How can a small helical protein grip a surface where acidic side chains lie among aromatic rings and exposed backbone? Polar groups must find partners to repay the water they lose, while nonpolar groups need a close fit. The target here is the bacterial [ribosomal protein bS18]-alanine N-acetyltransferase, and the binder has 64 residues.

Target sequence: MTATIRPMQPADMNRVLAIERQCHGYPWPEEIFNDELAADHAHIDVLEEDGEIAGYLCWWLIAGEIEIQNVATALRYRRRGVGRRLMEYLLAEAARLEVSRMLLEVRVGNVGAIALYRAFGFTDCGLRRTYYPDGEDALLMEKFLGE

Starting binder: EEEEAQEVLLIVYRLFRHLFYNKLYDDDFFFFFLRRYAYDNEDLSDKLESIFRSLKRRRYYRRQ

All structures and effects described here come from computed models assessed at the interface, not from measurement.

Q: What happens when the binder takes L10M in its first helix and Q64A at its tip?

A: Predicted binding is essentially unchanged, and neither mutation is kept. M10 still touches target A63 but leaves E65. A64 gives up glutamine's hydrogen bonds to target E105, R107, Y117 and Y132, making a backbone bond to Q69 instead. The contacts do not explain why this costs so little.

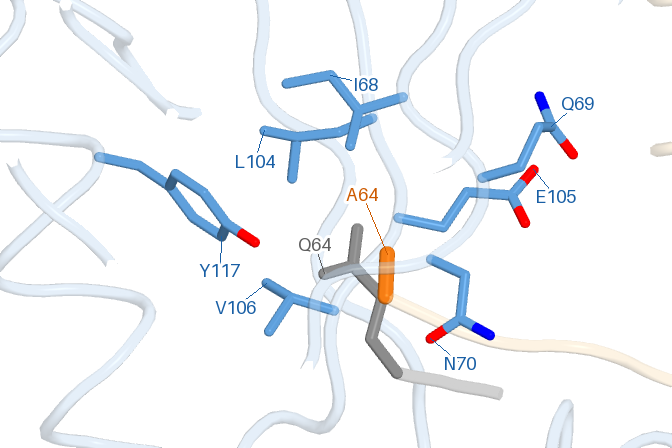
Q64A near target Q69, E105 and Y117, with the old side chain gray, the new one orange and target residues blue. Dashes in these pictures mark polar contacts in a single prediction; the text follows the consensus of the predictions, so the two can differ.

Q: What do Y61N and R62P do in the binder's tail?

A: They improve predicted binding, and both are carried forward. N61 keeps the backbone hydrogen bond to target W28 and packs against I32 instead of W28 and P29. P62 loses arginine's hydrogen bonds to target Y131 but rests against Y131, Y132 and P133. Proline may suit these rings and stiffen the tail, though either mutation could be responsible.

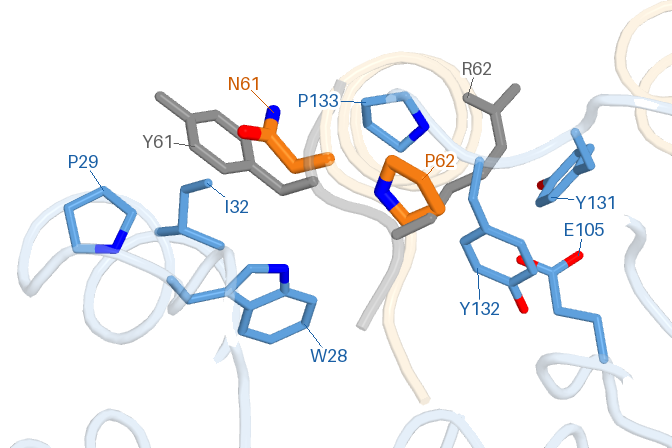
Y61N and R62P with target W28, I32, Y131, Y132 and P133.

Q: How does a mutant combining Y21Q, L55M and R63H fare?

A: Predicted binding is improved, making this the best design so far. In the first helix, Q21 keeps a hydrogen bond to target E105 but sheds tyrosine's packing and its bond to E67. In the third, M55 lies against target W60 as leucine did. In the tail, H63 replaces a salt bridge to target E20 with hydrogen bonds to E20 and N70. A compact polar ring plausibly fits well beside target H24 and W28, but the credit cannot be divided.

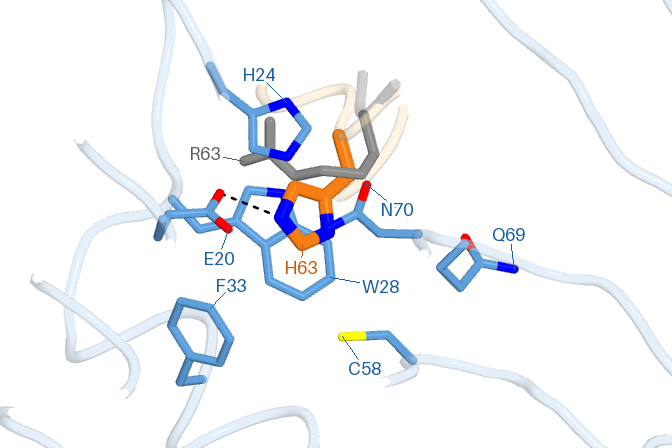
R63H among target E20, H24, W28 and N70.

Q: What about a charge reversal in the third helix, R59E?

A: It leaves predicted binding unchanged and is not kept. Binder R59 has no lasting partner, whereas E59 forms a salt bridge with target R128. Meanwhile, binder Q21, N22 and K23 lose hydrogen bonds to target E105, R128 and T130, which may cancel the gain.

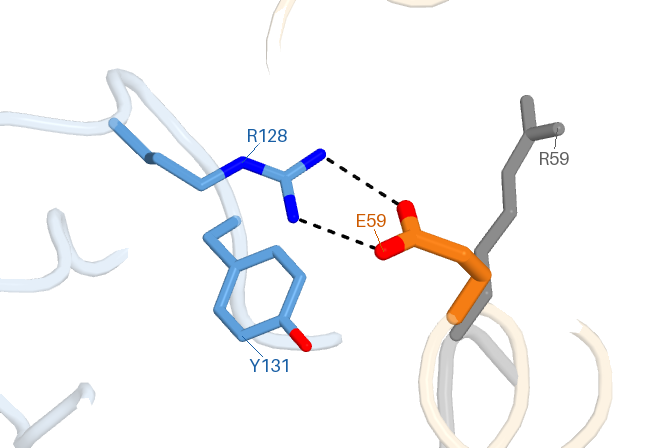
R59E beside target R128 and Y131.

Q: Suppose the binder takes Q6F and Q64L?

A: Predicted binding is greatly reduced. In the first helix, Q6 only grazes target A63, while Q64 hydrogen-bonds to target Y117 and the backbone of I68, E105 and R107. The mutant cannot be placed reliably, so its contacts are unknown and neither mutation can be singled out.

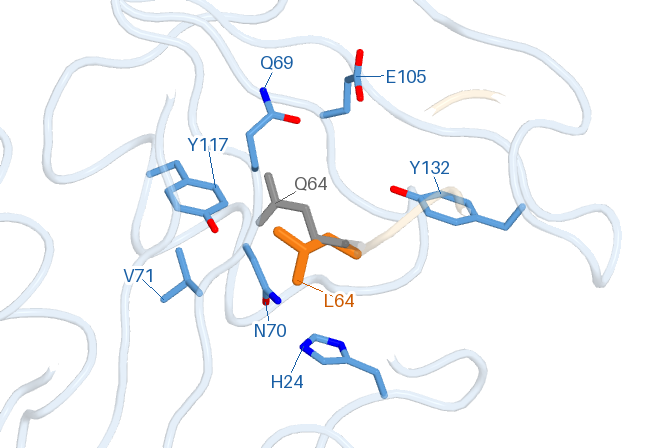
Q64L with target Q69, N70, E105 and Y117.

Q: And if Q64L is paired with R59E?

A: This pair reduces predicted binding. E59 again reaches target R128. L64 packs against target I68, Q69, N70 and E105 without glutamine's hydrogen bonds. Since R59E alone is neutral, leucine is the likely cause, perhaps because it covers polar groups it cannot satisfy.

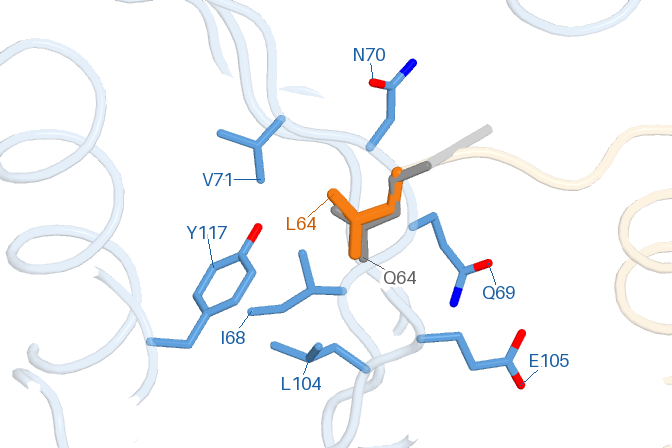
Q64L beside target I68, Q69, N70 and E105.

Q: What follows from Q6V and L10F in the first helix?

A: A large reduction in predicted binding follows. V6 loses glutamine's light touch on target A63, and F10 packs there as leucine did. Farther away, binder R57 loses its salt bridge to target E36, and N22 its hydrogen bond to R128. The binder may be shifting, but the local contacts explain little.

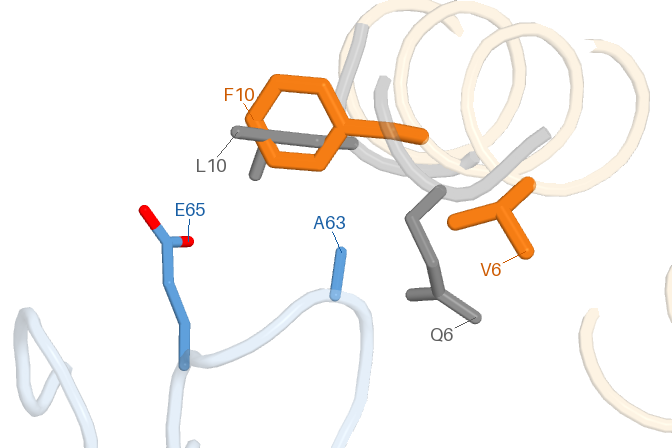
Q6V and L10F near target A63 and E65.

Q: What does F31Y do in the binder's second helix?

A: Predicted binding is improved, and Y31 joins the best design so far. Neither ring makes lasting contact with the target. The added hydroxyl might favor the binder's own fold, but the interface offers no explanation.

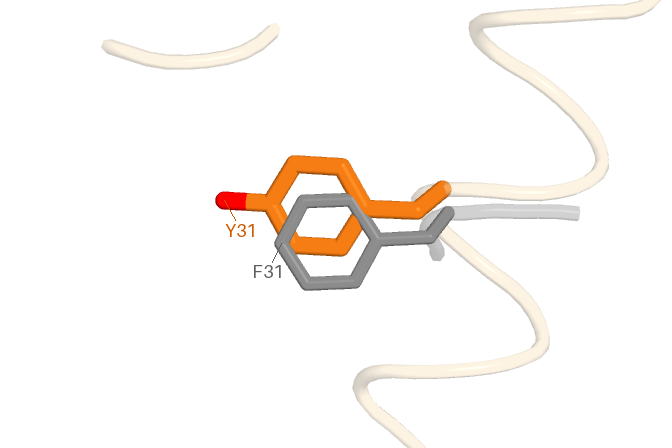
F31Y, with no target residue close enough to be drawn.

Q: How do L9T, R14Q and Q64L behave together?

A: Together they reduce predicted binding. In the first helix, T9 still packs against target A63, and Q14 turns a salt bridge with E65 into a hydrogen bond. L64 touches target Q69 and N70 but lacks glutamine's side-chain bonds. It is again a suspect, though not isolated here.

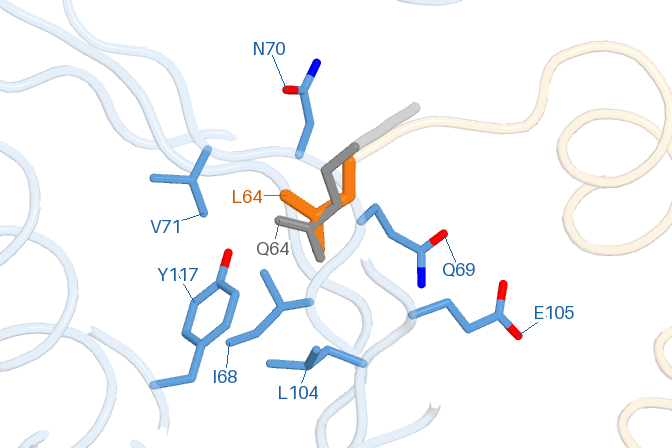
Q64L among target Q69, N70, E105 and Y117.

Q: What if R14Q comes with N41D and F52Y?

A: Predicted binding stays about the same, and the mutant is set aside. Binder positions 41, in a loop, and 52, in the third helix, have no regular target contact before or after. Q14 hydrogen-bonds to target E65. Removing arginine's charge sacrifices a salt bridge but may also relieve repulsion from target R101.

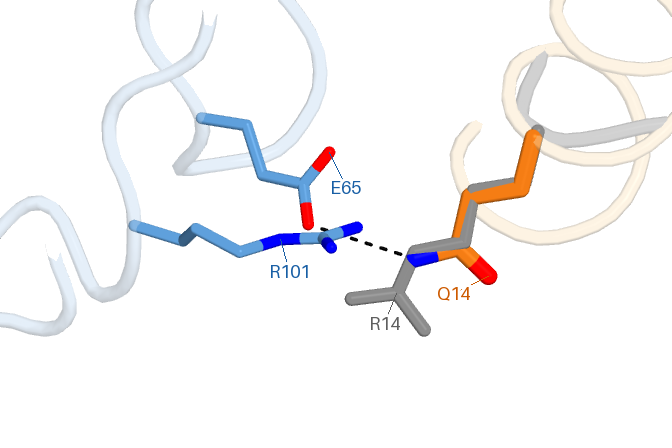
R14Q near target E65 and R101.

Q: Where do L9I, R14K and R58A lead?

A: They lead to reduced predicted binding. I9 only brushes target I62 and A63, while K14 preserves the salt bridge to E65. In the third helix, A58 still touches target W60 but loses arginine's salt bridges to E67 and E105 and its hydrogen bond to Q69. That loss seems the likeliest cause, although the mutations come together.

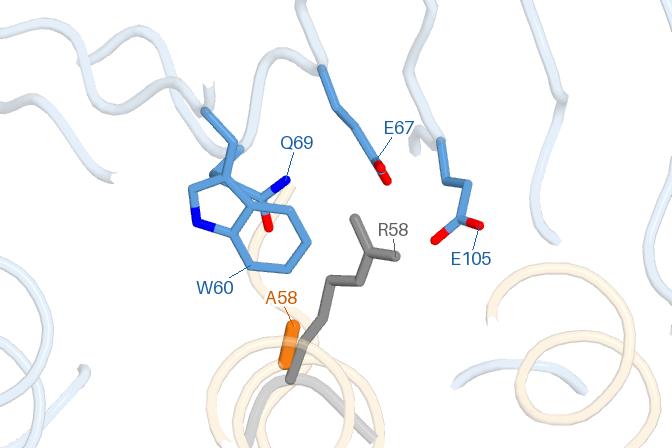
R58A with target W60, E67, Q69 and E105.

Q: How does methionine compare at that position, in R58M?

A: Predicted binding is reduced. M58 packs against target W28, E36, W60 and Q69 but cannot pair with E67 or E105. Taken with the alanine mutant, this suggests that these acids favor a positive partner, for which extra packing is no substitute.

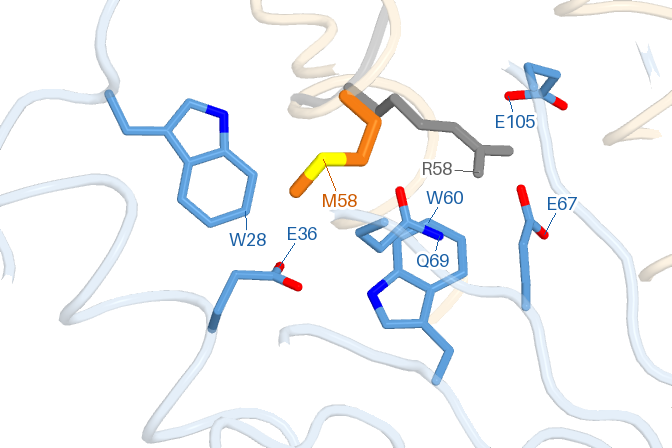
R58M among target W28, E36, W60, E67, Q69 and E105.

Q: What is the effect of L9H with R57K?

A: The mutant shows reduced predicted binding. H9 scarcely reaches target A63, where leucine packs. In the third helix, K57 keeps the salt bridge to target D35 but loses the one to E36, along with packing against I32. Arginine's broader charged group may span these acids better, though H9 could also contribute.

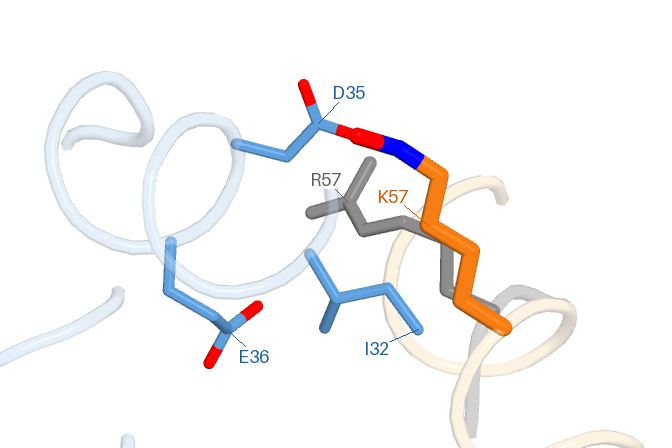
R57K beside target I32, D35 and E36.

Q: What does Q64L do by itself?

A: It sharply reduces predicted binding. Glutamine's hydrogen-bond network disappears, and L64 only skims target H24, R107 and Y132. Alanine was tolerated in the starting design alongside L10M, so lost bonds may not be the whole story: this polar pocket seems to suit a bulky nonpolar group especially poorly.

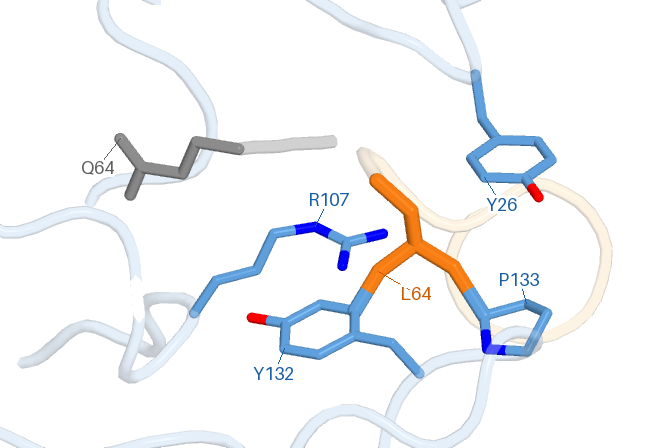
Q64L near target Y26, R107 and Y132, with the old binder laid onto the new pose.

Q: What about R35K in the second helix?

A: Predicted binding is unchanged, and arginine stays. The mutation preserves the charge, and neither side chain has a lasting target contact.

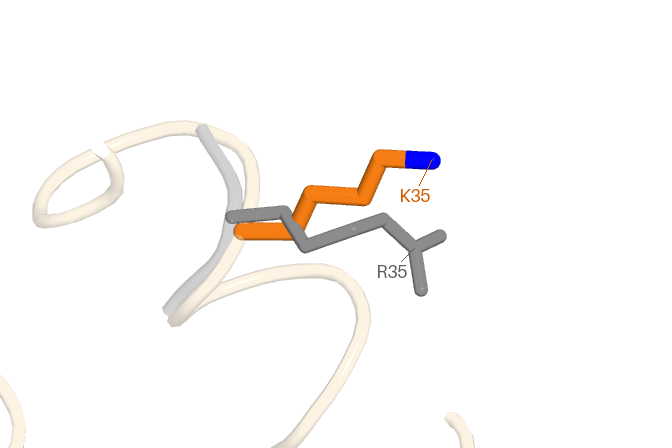
R35K, with no target residue near enough to be drawn.

Q: What happens with Y13E in the first helix?

A: Predicted binding is drastically reduced, and no dependable pose emerges. Binder Y13 packs against target I62 and hydrogen-bonds to E67. Glutamate removes the ring and would presumably bring negative charge near target E65 and E67.

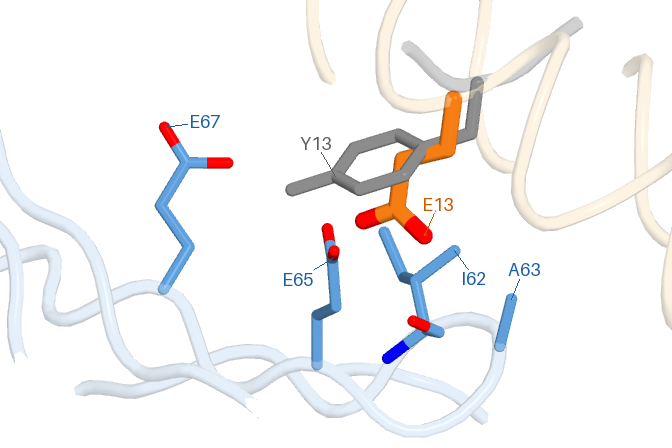
Y13E near target I62, E65 and E67, with the mutant laid onto the earlier design's pose.

Q: How does the combination Q6F, R14Q and F52Y fare?

A: Predicted binding is greatly reduced. Beforehand, binder Q6 grazes target A63, R14 pairs with E65, and F52 has no regular contact. The mutant's placement is too uncertain to read. Since R14Q and F52Y were tolerated alongside N41D, suspicion falls on Q6F, though its sparse original contact does not tell us why.

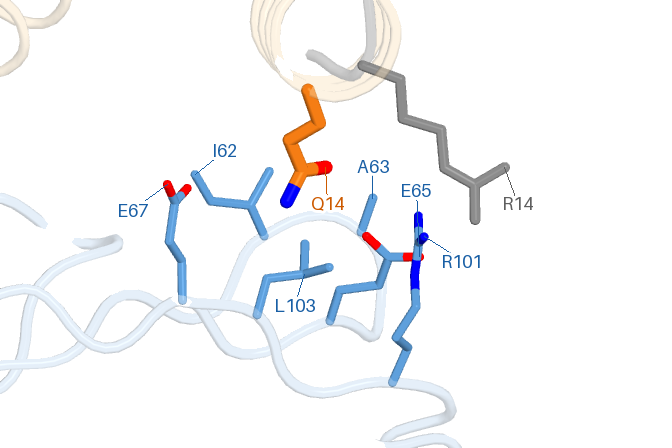
R14Q with target E65, E67, R101 and L103.

The best design overall carries Y21Q, F31Y, L55M, Y61N, R62P and R63H. Its predicted binding is much improved over the start, and its interface is modelled with confidence.

Final binder: EEEEAQEVLLIVYRLFRHLFQNKLYDDDFFYFFLRRYAYDNEDLSDKLESIFRSMKRRRYNPHQ

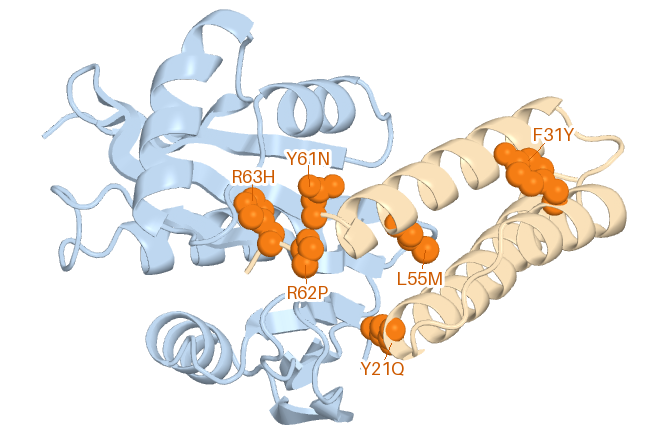
The final complex, with the target pale blue, the binder pale orange and side chains that differ from the start as orange spheres.

What, then, does this target want? The predictions favor a binder with tyrosine at 13, covering target I62 and bonding to E67, and arginine at 58, pairing with target E67 and E105. Less directly, they favor binder R57 against target D35 and E36. In the tail they favor N61, P62 and a polar ring at 63, ending in a glutamine that bonds to the target's backbone and Y117. Binder Q21 and M55 come with an improved combination, Y31 helps for reasons unseen, and the charge at 14 appears negotiable.

The predictions disfavor an acid at binder position 13, a nonpolar residue at 58 and leucine at 64. They also counsel keeping Q6 and L9, since every mutant replacing either has reduced predicted binding, although neither is tested alone.